# Tuning a helical minibinder against interleukin-7

A histidine sat in a loop at one edge of the site on interleukin-7, just past a threonine and a glycine. Elsewhere the site offered a basic stretch near the end of the chain and a largely nonpolar helix near its beginning. The starting binder was a 69-residue miniprotein that met this surface with two helices.

Target sequence: MYLYVLLACVSWVLESHSAPMKIVSGSTQDNHTAVCAEIEKELMADNVTYKGSFERPQNTSEELCYGKFIEGFISTLNNISTKHKNDWHIEKVCKNMRQLTKICPKLKLTGHNCITEKSNFSKFKEALQSVVISIEGWKSCKRIKGVL

Starting binder: NELIKIAKTITIIKILITEYILDELERILERGGLSKGERERIEKIIDILDDIQVDLINLLFKIKDIENQ

This is the structural model for those sequences.
Amino acid sequence: MYLYVLLACVSWVLESHSAPMKIVSGSTQDNHTAVCAEIEKELMADNVTYKGSFERPQNTSEELCYGKFIEGFISTLNNISTKHKNDWHIEKVCKNMRQLTKICPKLKLTGHNCITEKSNFSKFKEALQSVVISIEGWKSCKRIKGVL
Amino acid sequence: NELIKIAKTITIIKILITEYILDELERILERGGLSKGERERIEKIIDILDDIQVDLINLLFKIKDIENQ
């Protein structure tokens, strides 16, 4: 009885959703902690400092913006990797951040009023690490709570 | 203006219902007593609802952007 009531509610939510439903091959793997740990490892191994102005999140605790912040981090790291081809640590961080966005539905949120500021590389690196550590601490990167 | 408020309210209601369904399905999986087929079916529904939840929350973000214009 109870399961049939839940299935009726699921049907109502699906009917109201206008996008075509596709068969999703779900991954229940919570590999985000391993990916985050690898990012932290590579960041600690890279002692190189780059000159210039970098965009970092103003508030690294704004979790609804993490998807947007990760996109910004990837863009910045890709630019650095293009200019400094010998820094394979940066390439690995960039690769692992792309993997993180593929496995974490919560990082597909676009956010709202996600503010960045100009900084040096040291402050940029600190912000990146802070966001990754926060994501590593998530119990699940699939379930979204507390938006309302 | 009234249409935006209605769209926002409906979207919030769908988000709340989706969260409730996800919580109930997780409790059902945690209790045990399900066959392998039943567990797999529920896990697929959870995966679909996770994707719908992202879409609904992103829609809510868009609605809030329109309200602030």

All structures and binding effects described here were computed, not measured. Each candidate was made by mutating the incumbent, the best binder up to that point, and was then compared with it.

## 1. p.Gln53Asp

The predicted verdict on p.Gln53Asp was a loss. In the binder's second helix, Gln53 had rested against target Ile144 and hydrogen-bonded to its backbone. The aspartate variant could not be placed reliably on the target. Aspartate is shorter than glutamine and lacks its amide donor, which may have put that bond out of reach. The starting binder remained the incumbent.

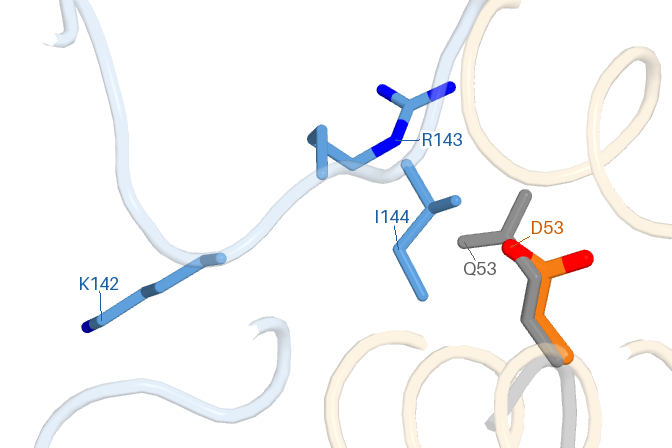
The p.Gln53Asp site, with the old side chain in gray, the new one in orange, and target Lys142, Arg143 and Ile144 in blue. These views use one predicted model apiece and draw its polar contacts as dashes; some don't hold up in repeat predictions, and the text doesn't count them.

## 2. p.Ile21Leu/p.Glu24Gln/p.Glu26Arg

Binding was evaluated for p.Ile21Leu/p.Glu24Gln/p.Glu26Arg, which was predicted neither to help nor to hurt. All three positions lay in the first helix. Leu21 kept the packing on target Cys9 and Val10 and added Leu6, while Gln24 traded contact with that leucine for a hydrogen bond to target Tyr2. Arg26 replaced a salt bridge to target Arg143 with a close approach of like charges. Gains and costs may have cancelled, and the incumbent stayed.

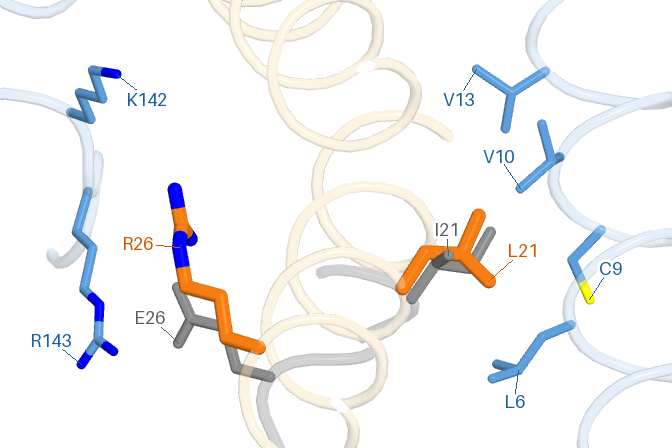
The p.Ile21Leu and p.Glu26Arg sites, with target Leu6, Cys9, Val10 and Arg143.

## 3. p.Asp47Asn/p.Ile48Val/p.Val54Gln

Predicted engagement of the target by the p.Asp47Asn/p.Ile48Val/p.Val54Gln variant waned. Of these second-helix residues, Asp47 had only grazed target Ser27, and Ile48 target Leu14 and Met21. Val54, however, had nestled against target Pro105, Lys108 and Ile144. No dependable binding mode emerged for the variant, which was dropped. A longer, polar side chain in the valine's place was the likeliest cause, although the three mutations were not separated.

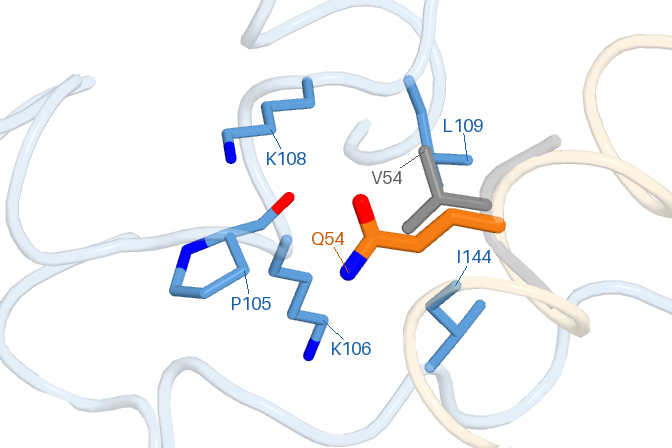
The p.Val54Gln site, with target Pro105, Lys108, Leu109 and Ile144.

## 4. p.Ile45Arg

In the model, p.Ile45Arg appeared to improve binding to the target. Ile45, in the second helix, had brushed target Leu7 and Val10, and the arginine made only glancing contact with target His17. The binder shifted as a whole, bringing its Leu56 onto target Trp12 and taking its Ile21 off target Val10. The benefit may therefore have come from the new seating more than from any bond made by arginine. This candidate became the incumbent.

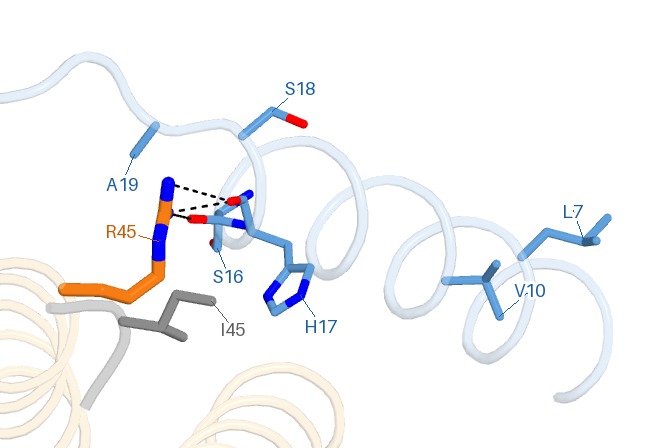
The p.Ile45Arg site, with target Leu7, Val10 and His17.

## 5. p.Leu60Met/p.Phe61Val/p.Asp65Glu

With p.Leu60Met/p.Phe61Val/p.Asp65Glu, the binder was predicted to bind the target far less readily. Late in the second helix, Phe61 had lain across target Thr110, Gly111 and His112, and Asp65 had hydrogen-bonded to that histidine. Leu60 had merely skimmed target Leu148. The variant found no convincing placement and was discarded. Glycine leaves a loop's backbone exposed to a flat ring, which valine would imitate poorly, but the other mutations could have contributed.

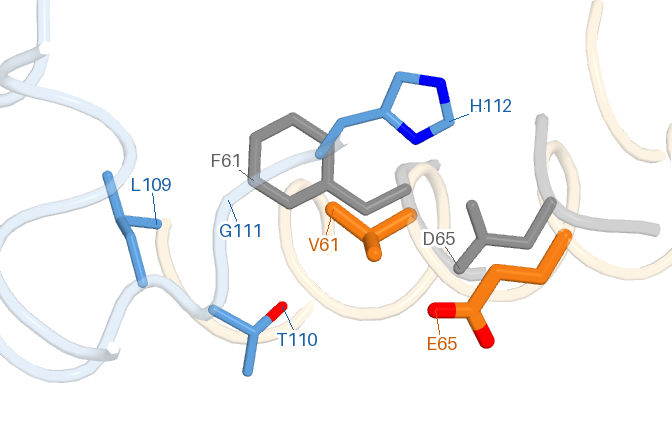
The p.Phe61Val and p.Asp65Glu sites, with the variant laid onto the earlier design's pose beside target Thr110, Gly111 and His112.

## 6. p.Glu19Gln

The p.Glu19Gln variant probably bound less strongly, according to the prediction. From the first helix, Glu19 had lightly touched target Arg143, Lys145 and Gly146, and glutamine lay just as loosely by Ile144 and Lys145. Binder Leu22 lost its packing on target Arg143, while binder Val54 gained target Leu109. Since the mutation removed charge with little change in size, the acid had plausibly been attracting the basic stretch even without a salt bridge. Glu19 was retained.

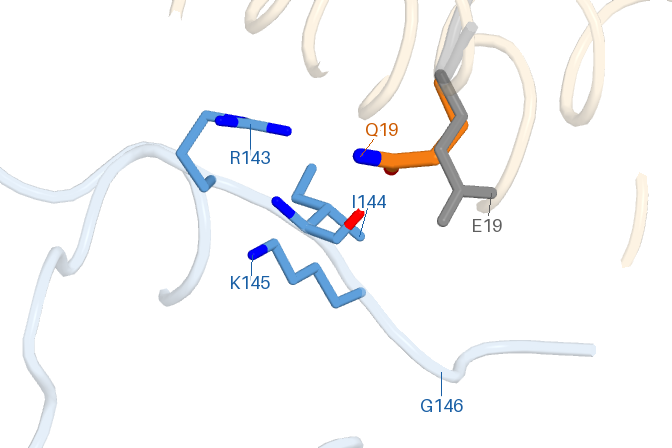
The p.Glu19Gln site, with target Arg143, Ile144, Lys145 and Gly146.

## 7. p.Gln53Asp

Assessed again, now alongside Arg45, p.Gln53Asp drew a predicted verdict of a large loss. In this incumbent Gln53 had no persistent contact with the target, yet the aspartate variant again lacked a credible bound structure. A broken hydrogen bond thus could not explain both results. Aspartate's charge or its poor fit to a helix may have mattered, but the contacts did not settle this. Gln53 stayed.

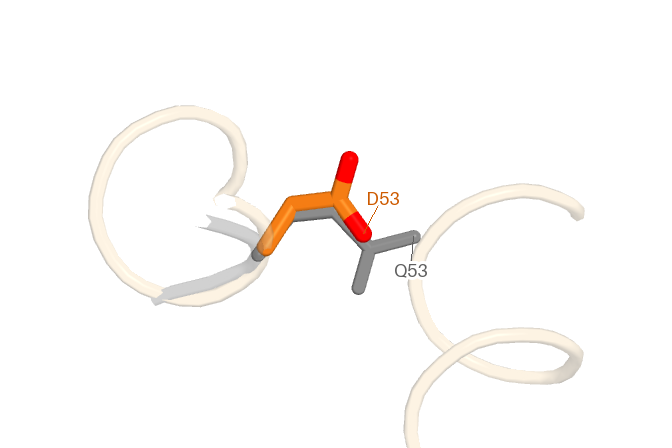
The p.Gln53Asp site, with no target residue close enough to be drawn.

## 8. p.Ile15Leu/p.Asp50Ser/p.Leu56Met

When binding was evaluated for p.Ile15Leu/p.Asp50Ser/p.Leu56Met, the set neither helped nor hurt in the computation. Leu15, in the first helix, packed on target Leu148 as isoleucine had. In the second helix, Ser50 turned a faint contact into packing on target Lys142 and a hydrogen bond to its backbone, whereas Met56 gave up target Trp12. Binder Gln53 regained target Ile144, and binder Val54 moved from that residue to Leu109. These exchanges apparently balanced, and none was carried forward.

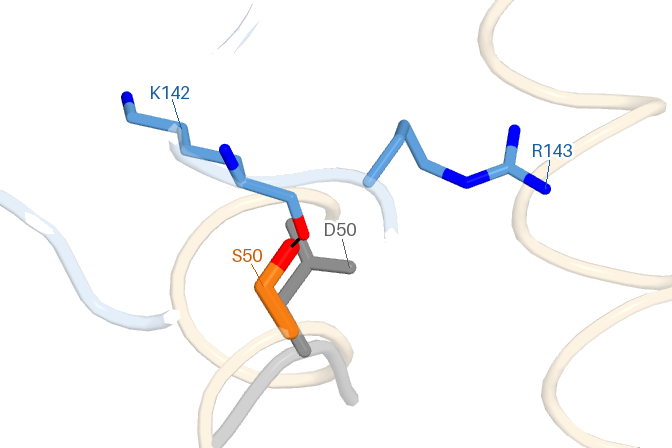
The p.Asp50Ser site, with target Lys142 and Arg143.

## 9. p.Val54Trp

Modelled engagement of the target by the p.Val54Trp variant fell sharply. Val54 had fitted among target Pro105, Lys108 and Ile144, and with tryptophan there the complex could not be modelled with confidence. The bulky indole probably did not fit. Together with the earlier glutamine variant, this suggested a space suited to a compact nonpolar side chain, and the valine was kept.

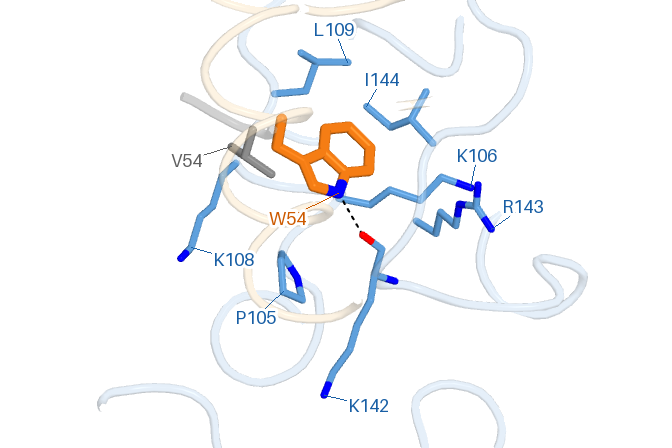
The p.Val54Trp site, with target Pro105, Lys108, Leu109 and Ile144.

## 10. p.Lys14Arg/p.Leu22Ile/p.Asp50Gln

The combination p.Lys14Arg/p.Leu22Ile/p.Asp50Gln appeared to improve predicted binding. In the first helix, Lys14 had packed on target Trp12, whereas Arg14 only grazed target Ala8, and Ile22 preserved the contact with target Arg143. Gln50 stayed as loosely near target Lys142 and Arg143 as aspartate had been. Binder Gln53 recovered its bond to the backbone of target Ile144. Binder Val54 and Ile57 left that residue, with the valine gaining target Leu109. These contacts singled out no mutation as the cause, and all three entered the new incumbent.

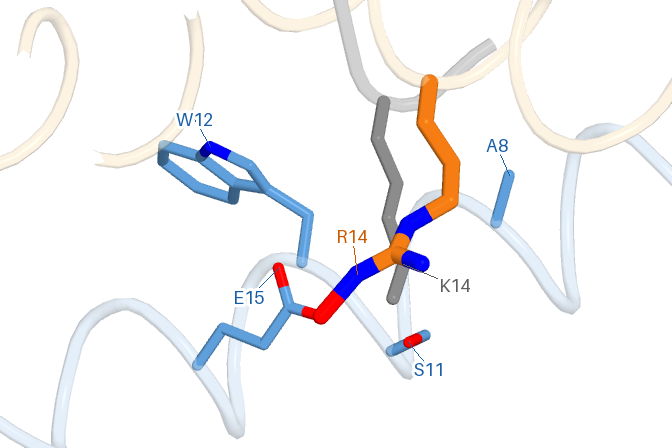
The p.Lys14Arg site, with target Ala8, Ser11, Trp12 and Glu15.

## 11. p.Ile15Leu/p.Phe61Gln/p.Asn68Glu

Carrying p.Ile15Leu/p.Phe61Gln/p.Asn68Glu, the binder was expected to bind much less readily. Ile15 had touched target Leu148, Phe61 had covered the target loop from Thr110 to His112, and Asn68 had hydrogen-bonded to that histidine. The variant's position on the target became uncertain, and it was set aside. Leu15 had been tolerated in an earlier combination, so suspicion fell on the lost ring, the new acid at position 68, or both.

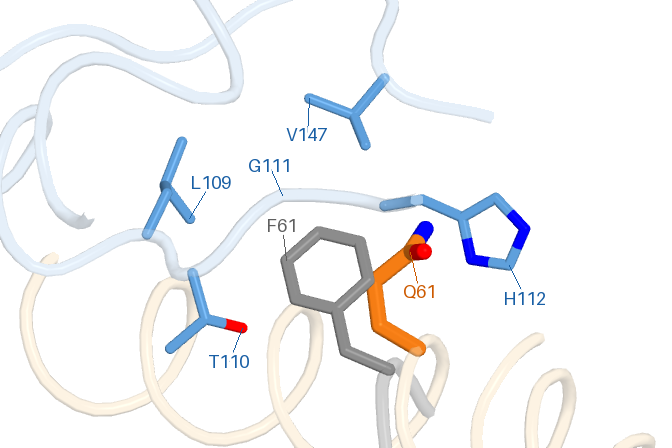
The p.Phe61Gln site, with target Thr110, Gly111, His112 and Val147.

## 12. p.Ile22Thr/p.Ile52Leu/p.Asn58Gln

By prediction, the p.Ile22Thr/p.Ile52Leu/p.Asn58Gln variant probably bound far less strongly. Thr22 still packed on target Arg143, and Leu52 still only brushed target Ser16. In the second helix, Asn58 had hydrogen-bonded to the backbones of target Lys108 and Thr110 and to the threonine's side chain. Gln58 kept the bonds to Thr110 but lost its packing there and the bond to Lys108.

Binder Glu19 and Gln50 gained backbone bonds to target Gly146 and Ile144, respectively, while binder Gln53 lost its own. Glutamine's extra methylene may have spoiled a precise fit at position 58, though it was not tested alone. The incumbent stood.

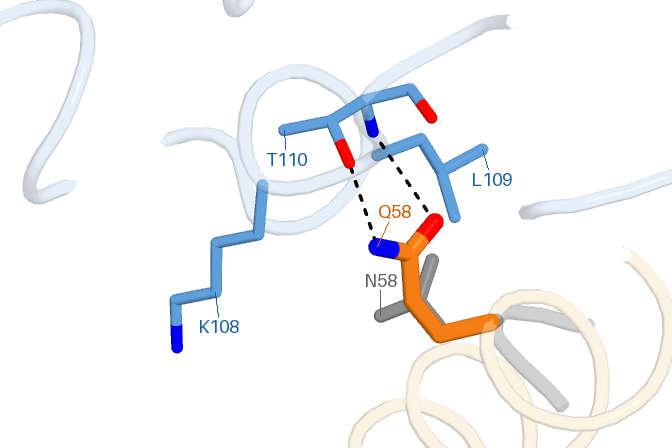
The p.Asn58Gln site, with target Lys108, Leu109 and Thr110.

## 13. p.Leu16Ile

For p.Leu16Ile, the computed verdict was neutral. Both side chains packed from the first helix onto target Leu148. That contact seemed to need nonpolar surface without depending on where the side chain branched. Leu16 was retained.

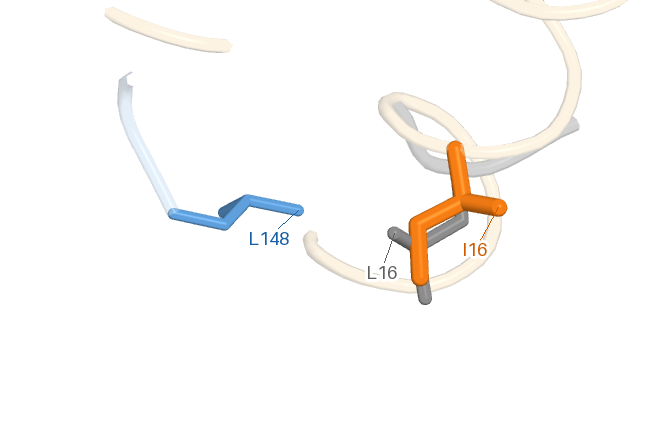
The p.Leu16Ile site, with target Leu148.

## 14. p.Arg45Glu

Binding was evaluated for p.Arg45Glu, which made no appreciable predicted difference. Arg45 had no lasting target contact in this incumbent, and glutamate only skimmed target Val10. Tolerance of a full charge reversal suggested that the earlier gain here owed more to removing isoleucine than to adding positive charge. Arg45 stayed.

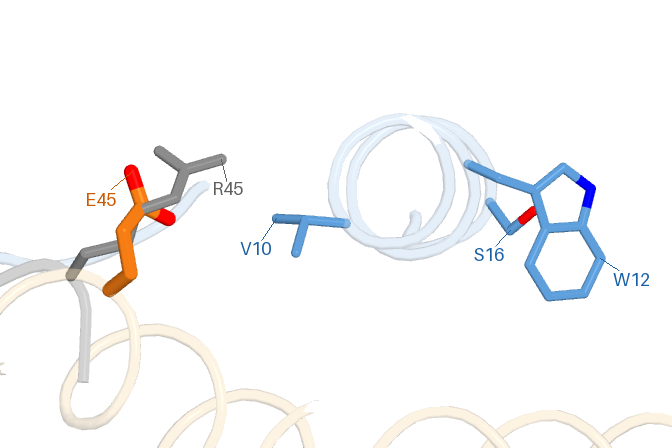
The p.Arg45Glu site, with target Val10, Trp12 and Ser16.

## 15. p.Phe61Leu

Engagement of the target by the p.Phe61Leu variant dropped steeply in the prediction. Phe61 had spanned target Thr110, Gly111 and His112, and leucine left the binder without a well-defined placement. This mutation isolated the position and showed that a sizeable aliphatic group was not enough. A broad, flat ring was probably what the loop required, consistent with the valine and glutamine variants. The incumbent kept its phenylalanine.

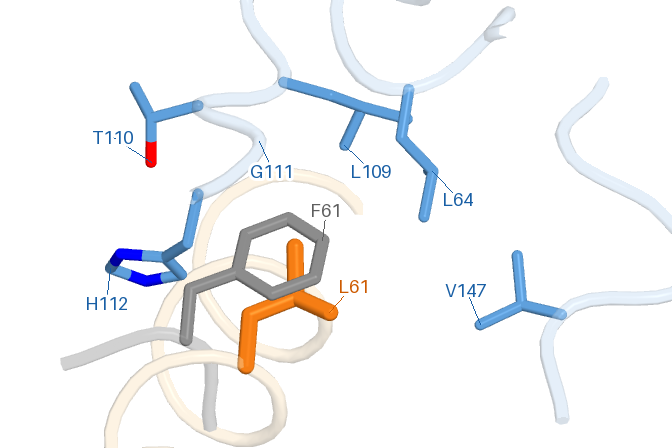
The p.Phe61Leu site, with target Leu64, Thr110, Gly111 and His112.

## 16. p.Gln50Thr

In the calculation, p.Gln50Thr appeared to improve binding to the target. Gln50 had hovered at the edge of target Lys142 and Arg143, whereas threonine packed on target Pro105. Its short, branched side chain carries a methyl group that plausibly suited the proline's nonpolar ring, a contact not seen with aspartate, serine or glutamine. This candidate became the incumbent.

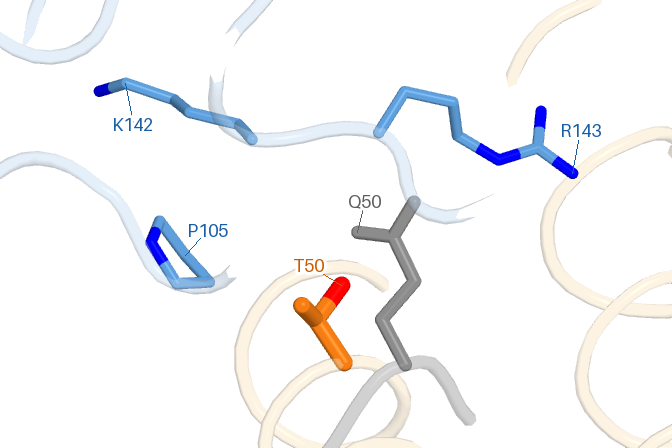
The p.Gln50Thr site, with target Pro105, Lys142 and Arg143.

## 17. p.Asp23Trp

With p.Asp23Trp, the binder was predicted to bind the target less readily. From the first helix, Asp23 had formed salt bridges with target Arg143 and Lys145, while tryptophan held no stable contact. Binder Glu19 picked up a salt bridge to Arg143 and binder Ile57 regained target Ile144, but these apparently did not compensate for the lost acid. Asp23 was kept.

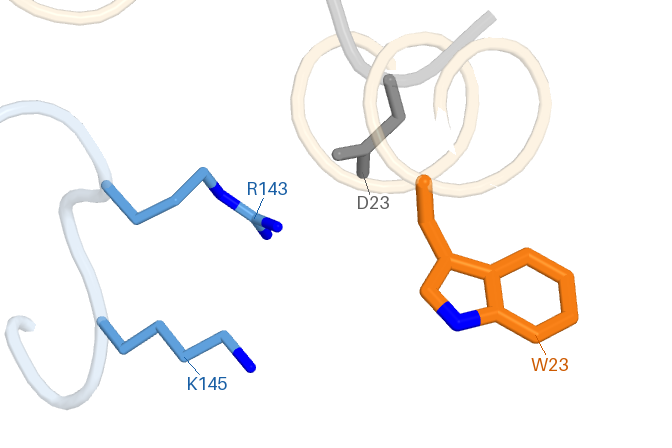
The p.Asp23Trp site, with target Arg143 and Lys145.

## What the predictions favored

The best design was candidate 16, which differed from the start by p.Lys14Arg/p.Leu22Ile/p.Ile45Arg/p.Asp50Thr. Its predicted binding was far better than the starting binder's, and its interface was modelled with confidence.

Final binder: NELIKIAKTITIIRILITEYIIDELERILERGGLSKGERERIEKRIDILTDIQVDLINLLFKIKDIENQ

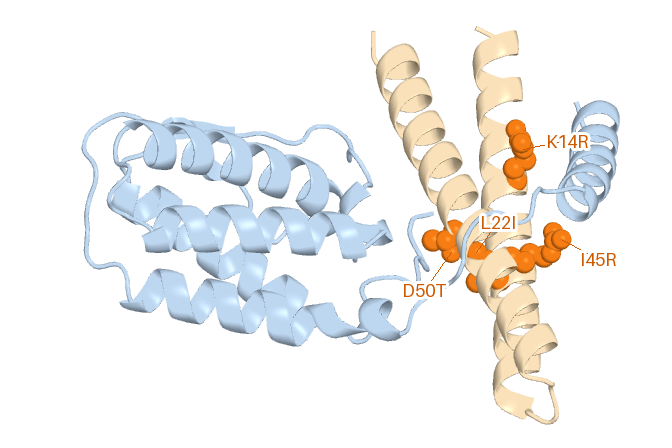
The whole final complex, with the target in pale blue, the binder in pale orange, and the side chains that differ from the start as orange spheres.

In the binder's second helix, the predictions favored an aromatic Phe61 against target Leu64 and the loop ending in His112, with Asp65 and Asn68 hydrogen-bonding to that histidine. They favored compact Val54 and Thr50 at target Pro105, and glutamine over aspartate at position 53. On less direct evidence, they preferred the short amide of Asn58 beside target Lys108 and Thr110.

In the first helix, they favored acidic Glu19 and Asp23 facing target Arg143 and Lys145. Nonpolar Ile12, Ile15 and Leu16 covered target Leu148, where swapping isomers at position 16 mattered little, and Arg14 rested on target Trp12 in the final model. Binder position 45 accepted either charge.

The changes to avoid, by these predictions, were removing the ring at binder position 61, crowding position 54, placing aspartate at 53, and stripping the negative charge from 19 or 23.